# Design review: a minibinder for a MerR-like domain

The target is a MerR-like helix-turn-helix DNA binding domain protein.

Target sequence: MFGDQMGKETRIGKRNPNRYFFLDGVPHKKLQINRGADTLLAWNYIERKRVAYVWSVAKRNMQAAFLSKDVRRMLNRHRNSLHLYIHEQQIKTPFKTYSLDGEFRPGMYLWSEKDILDLHELLVNRGYGRKRKDGLPPASRLPSRAELLAMMRNDVVLYTKTKDGNFTPVWQENDW

Starting binder sequence: MSEFEEFDEIDREIDEFEKVMNELYKEYMKKAKEFVDYVKKKFGLSDKQAKYLMDFLEYQFMEFYEDLFDLLF

The two are predicted to dock like this:
């Protein structure tokens, strides 16, 4: 996984230096992508923050995704909780990015909206956030599904326009 | 012109940071593996317990990297 040849081989036949692209007129820098091209981590030069996208089978396009820190903030979970849910296979493992262009970079989980909603349903089914009628305190506060959906929409701009049938960035910017 | 200069500066800073973090990641994972092997032998961990610990240590670095990037950029 670390700096292996797979990243280079994936890019050999498409030697456009895709370090940069425009999405709806906004310049971006590619940071990380996996071999299947179903994840993208990028830097938005205008908003000055990282943005993430993952392939959605159901929607047949790239959908906005979240970093683990965003997920634990939205679900009011401690730093280590997400690892536990993933390690014990309580949820589907989110997409994981890897290095671009053969450089080693630490991989990052990119959580789809579905991944987050599935985790939320797990926590609700375990009684998190629910006040108990017998007087026991709730394990911790958990947002409602409606609150969670609102947080995801406020933090993420869905970038998929009506591009029928296909996906992925179509833009390159020449190097200086 | 000034727009290109701003993007070029941030681009170089991000690339340099990523290069340094890649090297740090390699060293961290090497030391983490050595530590897990030591703890596994010393405390009699099962293969599952050792794998959990190794995954946990990698996850700590991933969270550290996420936080540090946001602090710096």
């Amino acid at each position: 996984m670390f700096g292996d040849q797979m990243g280079k081989e994936t890019r050999i036949g498409k030697r456009n230096p895709n370090r940069y692209f425009f999405l709806d007129g906004v310049p971006h820098k590619k940071l990380q992508i996996n071999r299947g091209a179903d994840t993208l981590l990028a830097w938005n030069y205008i908003e000055r923050k990282r943005v993430a996208y993952v392939w959605s089978v159901a929607k047949r396009n790239m959908q906005a995704a979240f970093l683990s820190k965003d997920v634990r903030r939205m679900l009011n979970r401690h730093r280590n909780s997400l690892h536990l849910y993933i390690h014990e296979q309580q949820i589907k493992t989110p997409f994981k990015t890897y290095s671009l262009d053969g450089e080693f970079r630490p991989g990052m989980y990119l959580w789809s909206e579905k991944d987050i909603l599935d985790l939320h349903e797990l926590l609700v089914n375990r009684g998190y956030g629910r006040k108990r009628k017998d007087g026991l305190p709730p394990a911790s506060r958990l947002p409602s599904r409606a609150e969670l959906l609102a947080m995801m929409r406020n933090d993420v701009v869905l970038y998929t326009k009506t591009k029928d049938g296909n996906f992925t960035p179509v833009w390159q910017e020449n190097d200086w | 012109m000034s727009e290109f200069e701003e993007f070029d500066e941030i681009d170089r800073e991000i690339d340099e940071f990523e290069k340094v973090m890649n090297e740090l990641y390699k060293e961290y994972m090497k030391k983490a593996k050595e530590f897990v092997d030591y703890v596994k032998k010393k405390f009699g961990l099962s293969d599952k317990q050792a794998k959990y610990l190794m995954d946990f240590l990698e996850y700590q670095f991933m969270e550290f990297y996420e936080d540090l990037f946001d602090l710096l950029f």

All structures and substitution effects described here are computed predictions, not measurements.

## Round 1: E5D

E5D shortens an acidic side chain on the binder's first helix that has no stable contact with the target. Computed binding is unaltered. D5 is equally uninvolved, and the starting design remains the template, the best design so far on which each round builds.

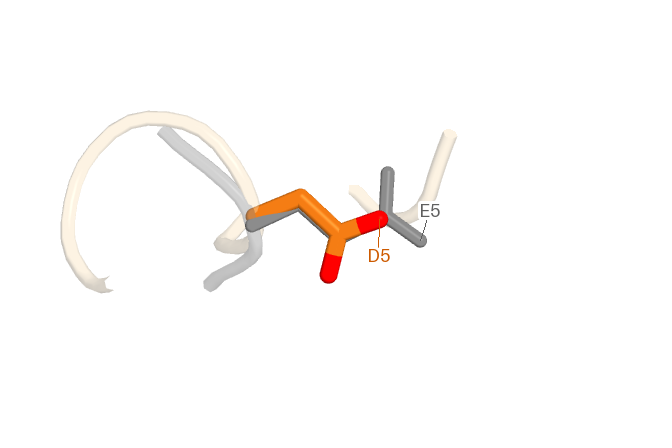
E5D, with the old side chain gray and the new one orange; target residues, blue in close-ups, are too distant to appear here. These views use one predicted model apiece and draw its polar contacts as dashes; a bond that most other predictions lack is treated as absent in the text.

## Round 2: Y52H

Y52H places a smaller ring on helix 2, where Y52 rests against target H87. The prediction is that this is probably a neutral change. H52 still meets H87, which may be why little changes, and the template keeps Y52.

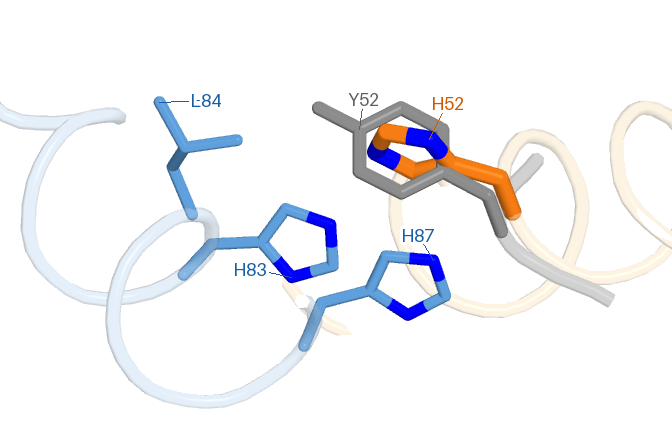
Y52H beside target H83, L84 and H87.

## Round 3: Y59H, F69Y and F73Y

Three aromatic residues change together. On helix 2, Y59 hydrogen-bonds to the backbone of target R79 and lies against H83, while F69 contacts target W43 and R50. F73, in the terminal loop, also meets W43.

Should the binder carry all three substitutions, its affinity is predicted to fall. The variant cannot be placed reliably on the target, so no contacts explain the loss and no single substitution can be blamed. The set is dropped.

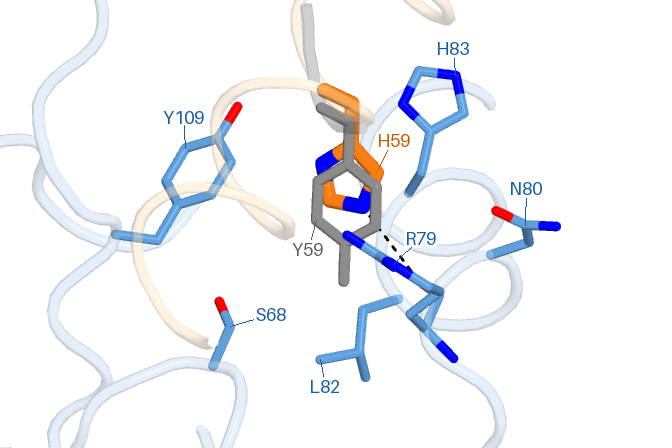
Y59H among target S68, R79, N80, L82, H83 and Y109.

## Round 4: E18M

E18M replaces a helix 1 glutamate that forms a salt bridge with target R105. The modelled binder is likely tighter than the template. M18 lies against target Q32 and R105. On the other helix, binder Y59 gains contact with target Y109, and binder E66 with target L67 and the S68 backbone.

Arginine has a nonpolar stem beneath its charged tip, and flexible hydrophobic packing here may be worth more than the ion pair. E18M is carried forward.

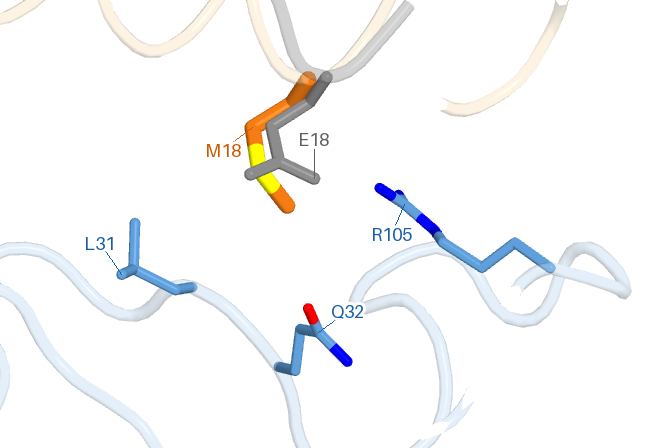
E18M with target L31, Q32 and R105.

## Round 5: I14Y

I14Y enlarges a helix 1 side chain seated against target K29 and W43. The computed result is weaker binding. Y14 keeps K29 but trades W43 for target L31. Farther away, binder E58 and M62 lose target K96, and binder Y59 loses target Y109.

The long, rigid ring probably fits less well than compact isoleucine, disturbing the second helix too. I14 stays.

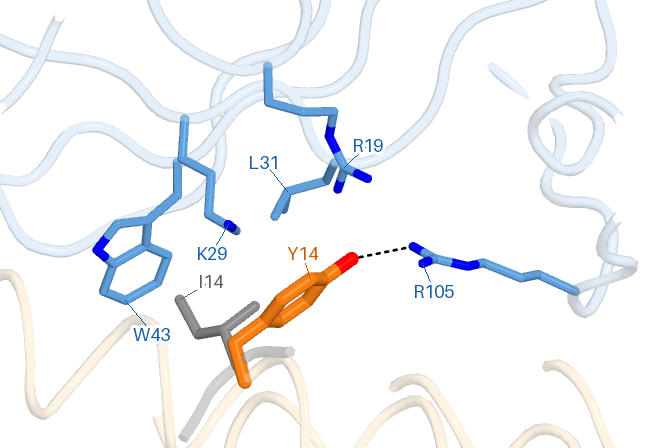
I14Y with target R19, K29, L31, W43 and R105.

## Round 6: D55S

D55S removes a charge from helix 2, where D55 only grazes target H83 and H87. By prediction, this is probably a better binder. S55 hydrogen-bonds to H83 through both side chain and backbone, and the backbone of binder F56 joins in, although binder Y59 loses its bond to the target R79 backbone.

A small, neutral hydroxyl may let the helix settle against the histidine more comfortably than a carboxylate does. D55S joins the template.

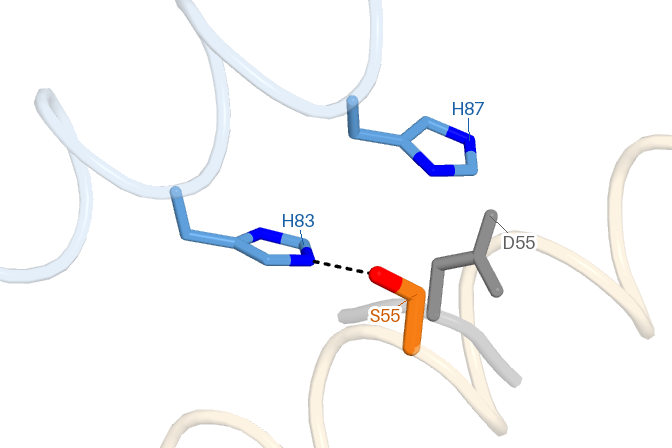
D55S beside target H83 and H87.

## Round 7: Y52A

Y52A strips away a ring that now leans on target H83 and H87. With alanine here, affinity is expected to hold steady. A52 still touches H87. Binder S55 and F56 give up hydrogen bonds to H83, while binder Y59 regains its bond to the target R79 backbone.

Together with Y52H, this suggests that the tyrosine ring is dispensable. The template is unchanged.

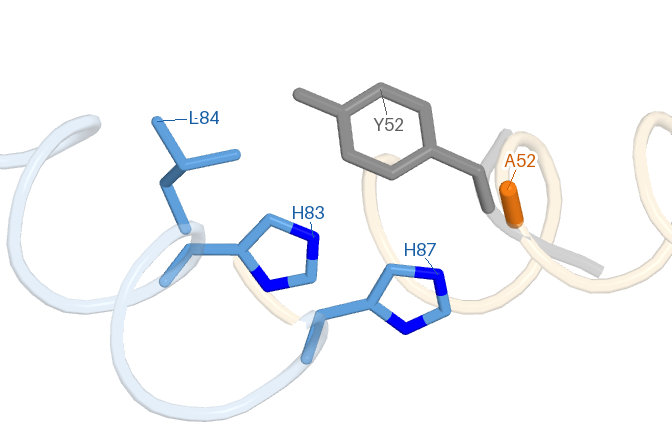
Y52A beside target H83, L84 and H87.

## Round 8: E5D, E58D and E63M

Of these three binder glutamates, E5 has no lasting target contact. On helix 2, E58 pairs with target K96, while E63 pairs with target R72 and rests against R79. The variant is predicted to bind more tightly than the template.

D5 remains free, D58 keeps the K96 salt bridge, and M63 gives up R72 to lie against target S68 and R79. Binder D8 gains a salt bridge with target R11. Binder Y59 exchanges target Y109 for L82 and recovers its R79 backbone bond.

E63M echoes E18M in trading an ion pair for nonpolar contact, but its contribution is not isolated. All three substitutions are carried forward.

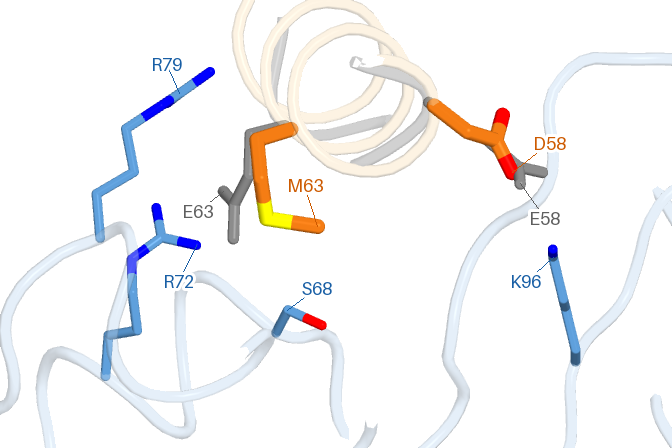
E63M and E58D with target S68, R72, R79 and K96.

## Round 9: E13L

E13L puts a hydrophobic side chain at a helix 1 position with no persistent target partner. Computed binding stays about the same. Leucine finds no target surface to cover, and it is not retained.

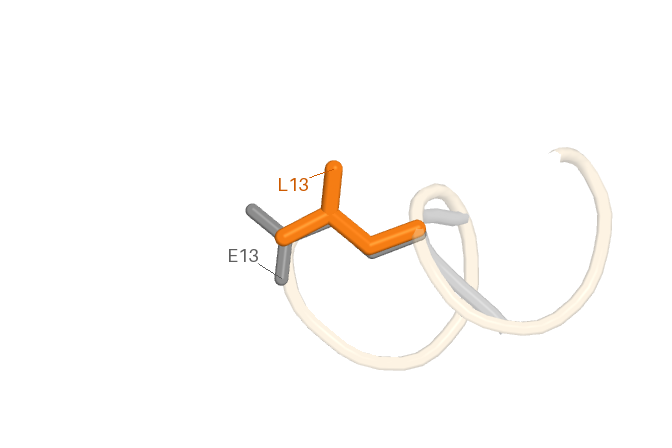
E13L, with no target residue near enough to draw.

## Round 10: V39A

V39A trims a helix 1 residue away from the interface. It is modelled as probably neutral and is not adopted. A39 makes no target contact either. The bridge from binder D8 to target R11 disappears, suggesting that this pairing contributes little.

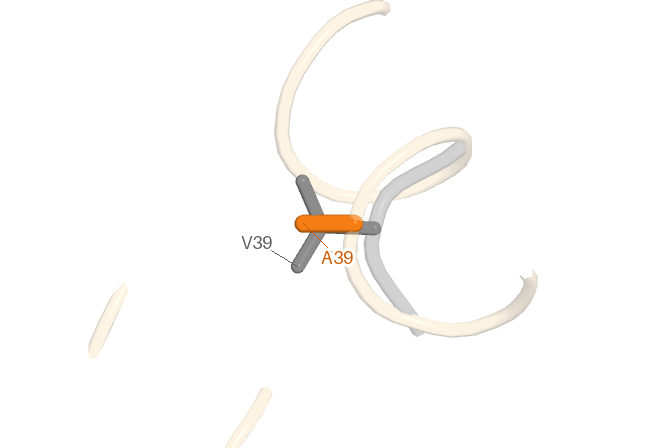
V39A, with no target residue in drawing range.

## Round 11: K48D

K48D reverses a charge on helix 2, where K48 has no regular target partner. Should the binder carry it, predicted affinity holds steady. D48 is apparently too remote to exploit the target's basic residues, and binder D8 again loses target R11 without evident cost. K48 stays.

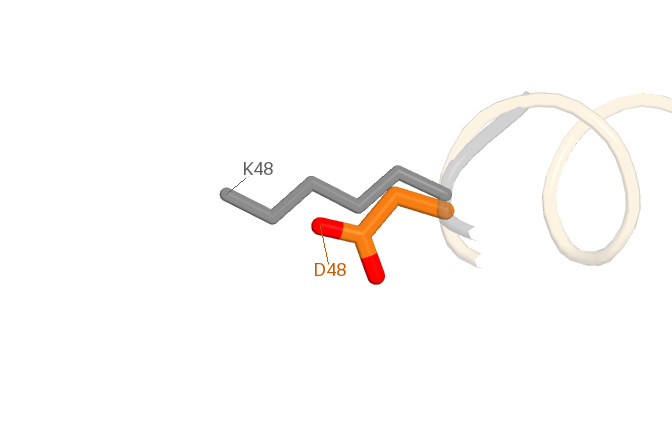
K48D, with no target residue close enough to show.

## Round 12: N22E

N22E adds length and charge on helix 1, where N22 only brushes target F104, R105 and P106. The modelled binder is likely on par with the template. E22 rests on F104 but forms no salt bridge with R105, so its charge seems to go unused. N22 is kept.

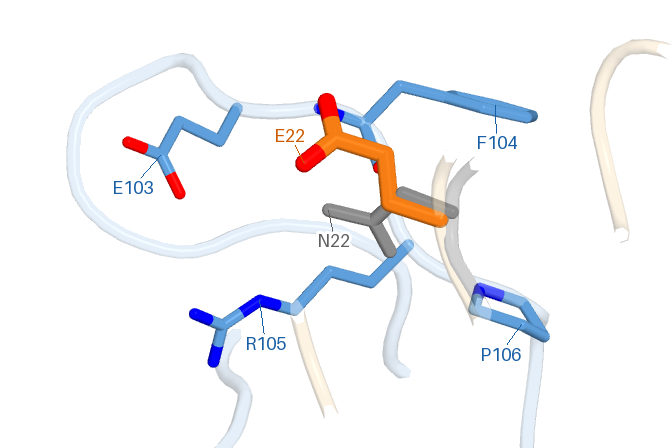
N22E near target E103, F104, R105 and P106.

## Round 13: Y25F

Y25F removes the hydroxyl from a helix 1 ring lying against target P106. Binding is computed to be essentially unaltered. F25 keeps the proline contact, which suggests that the hydroxyl is unnecessary. The template retains Y25.

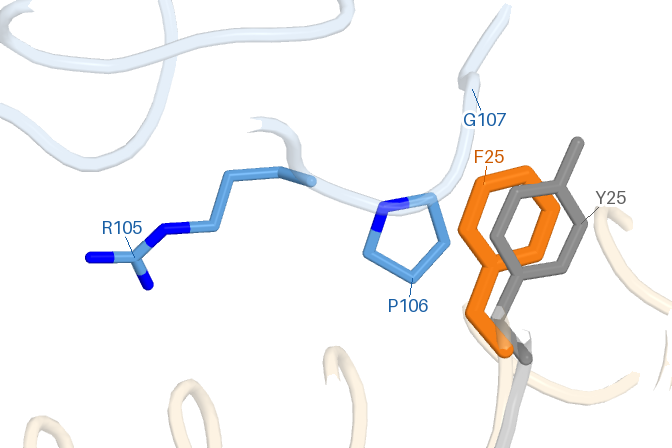
Y25F near target R105, P106 and G107.

## Round 14: E6H, S55Y and Y59H

On helix 1, E6 skims target R48. On helix 2, S55 hydrogen-bonds to target H83 and H87, while Y59 bonds to the target R79 backbone and sits against R79, L82 and H83. The prediction for the three substitutions is probably a worse binder.

H6 has no stable contact. Y55 lies against both histidines and bonds to the H83 backbone, whereas H59 keeps only H83. Binder F56 loses its packing against target N80 and its bond to H83.

Crowding at 55 or shorter reach at 59 could be responsible. Y59H also appears in the unfavorable round 3, but is never tested alone. None is kept.

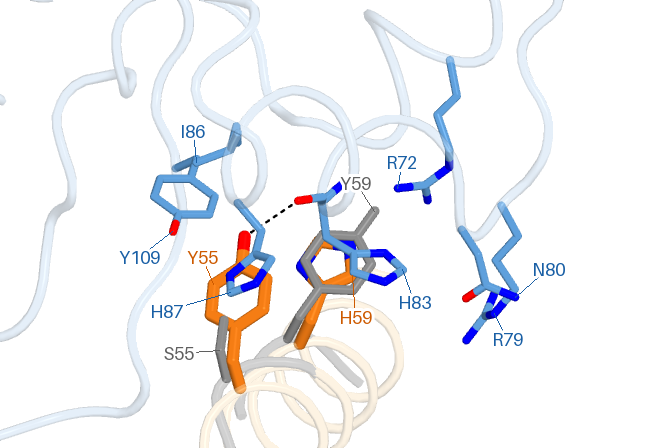
Y59H and S55Y with target R72, R79, N80, H83, I86, H87 and Y109.

## Round 15: D70S

D70S neutralizes a helix 2 residue that forms salt bridges with target R50 and K69. With serine in place, affinity is expected to stay level. S70 hydrogen-bonds to the same partners, which plausibly compensates for the lost charge. D70 remains.

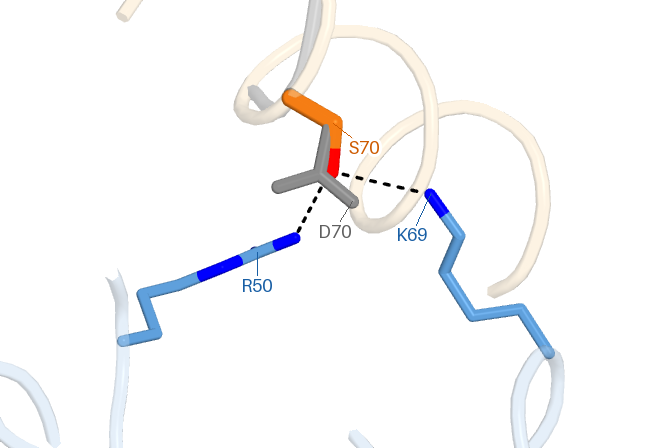
D70S with target R50 and K69.

## Round 16: M18F, N22D and E66F

On helix 1, M18 contacts target L31 and R105, and N22 lightly touches the target's F104–P106 loop. On helix 2, E66 nestles against target L67, S68, K69 and M108, hydrogen-bonding to the S68 and K69 backbone while its own backbone bonds to target R50. The variant is predicted to bind far more loosely than the template.

The binder shifts on the target. F18 keeps only L31, D22 forms a salt bridge with R105, and F66 lies against target L41, R50 and M108, its hydrogen bonds gone.

Phenylalanine cannot replace a carboxylate as a partner for backbone amides, so E66F is a plausible cause, though the other substitutions may contribute. The template stands.

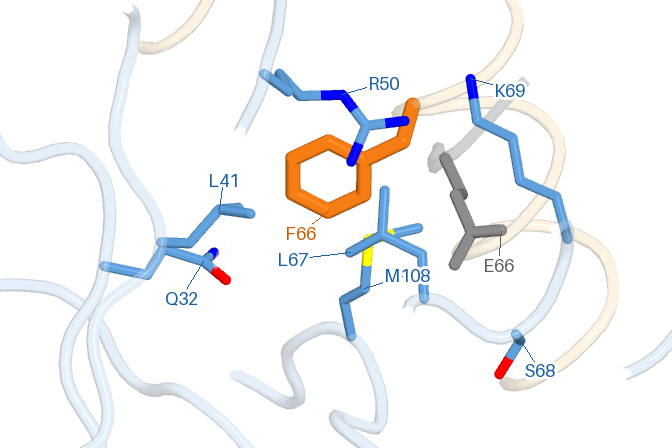
E66F among target Q32, L41, R50, L67, S68, K69 and M108.

## Round 17: Y59W

Y59W enlarges the ring that bonds to the target R79 backbone and contacts R79, L82 and H83. Computed binding is about the same. W59 preserves these interactions and also reaches target I86 and Y109, but binder D67 loses its salt bridge with R79. The gains and the loss may cancel, and Y59 stays.

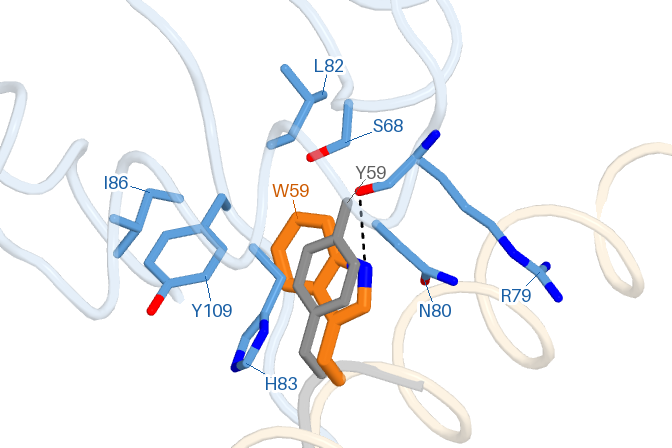
Y59W among target S68, R79, N80, L82, H83, I86 and Y109.

## Round 18: E6D

E6D shortens the helix 1 glutamate that just reaches target R48. The change is predicted to be roughly neutral. D6 has no stable target contact, so the original touch probably matters little. E6D is not adopted.

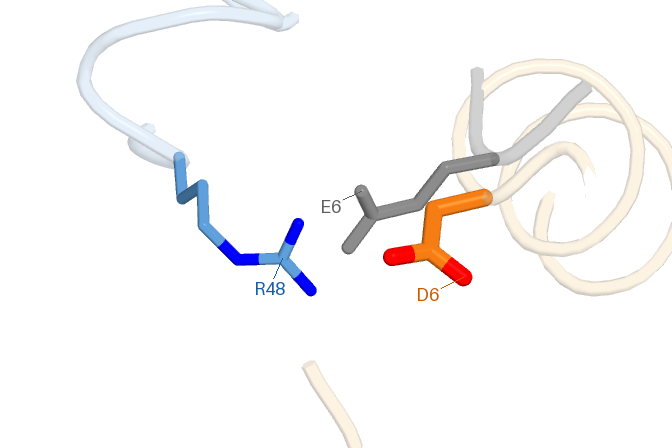
E6D near target R48.

## The resulting design

The best design is the round 8 template, carrying E5D, E18M, D55S, E58D and E63M. It is predicted to bind far better than the starting design, with a confidently modelled interface.

Final binder sequence: MSEFDEFDEIDREIDEFMKVMNELYKEYMKKAKEFVDYVKKKFGLSDKQAKYLMSFLDYQFMMFYEDLFDLLF

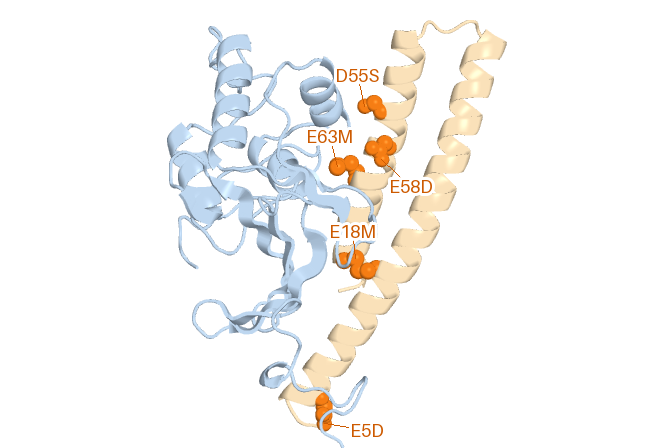
The final complex, with the target pale blue, the binder pale orange and side chains that differ from the start as orange spheres.

## What this target wants

The predictions favor nonpolar packing interspersed with well-placed acids. On helix 1, they favor compact I14 against target K29 and W43, and methionine at 18 along target R105. Binder I10, F69 and F73 also cover W43, while rings at 25 and 61 meet target P106.

On helix 2, they favor a small hydroxyl at 55 beside target H83, and tyrosine or tryptophan at 59 to reach the target R79 backbone. Methionine at 63 is supported only as part of a group. The best model pairs binder D11 and D15 with target K29, binder D58 with target K96, and binder E66 with the target S68–K69 backbone. Not every salt bridge appears necessary, since serine serves about as well at 70.

The predictions disfavor tyrosine at 14 and, with less certain attribution, combinations containing Y59H, S55Y or E66F. Single substitutions tried at binder positions 5, 6, 13, 22, 39, 48 and 52 leave predicted binding about where it is.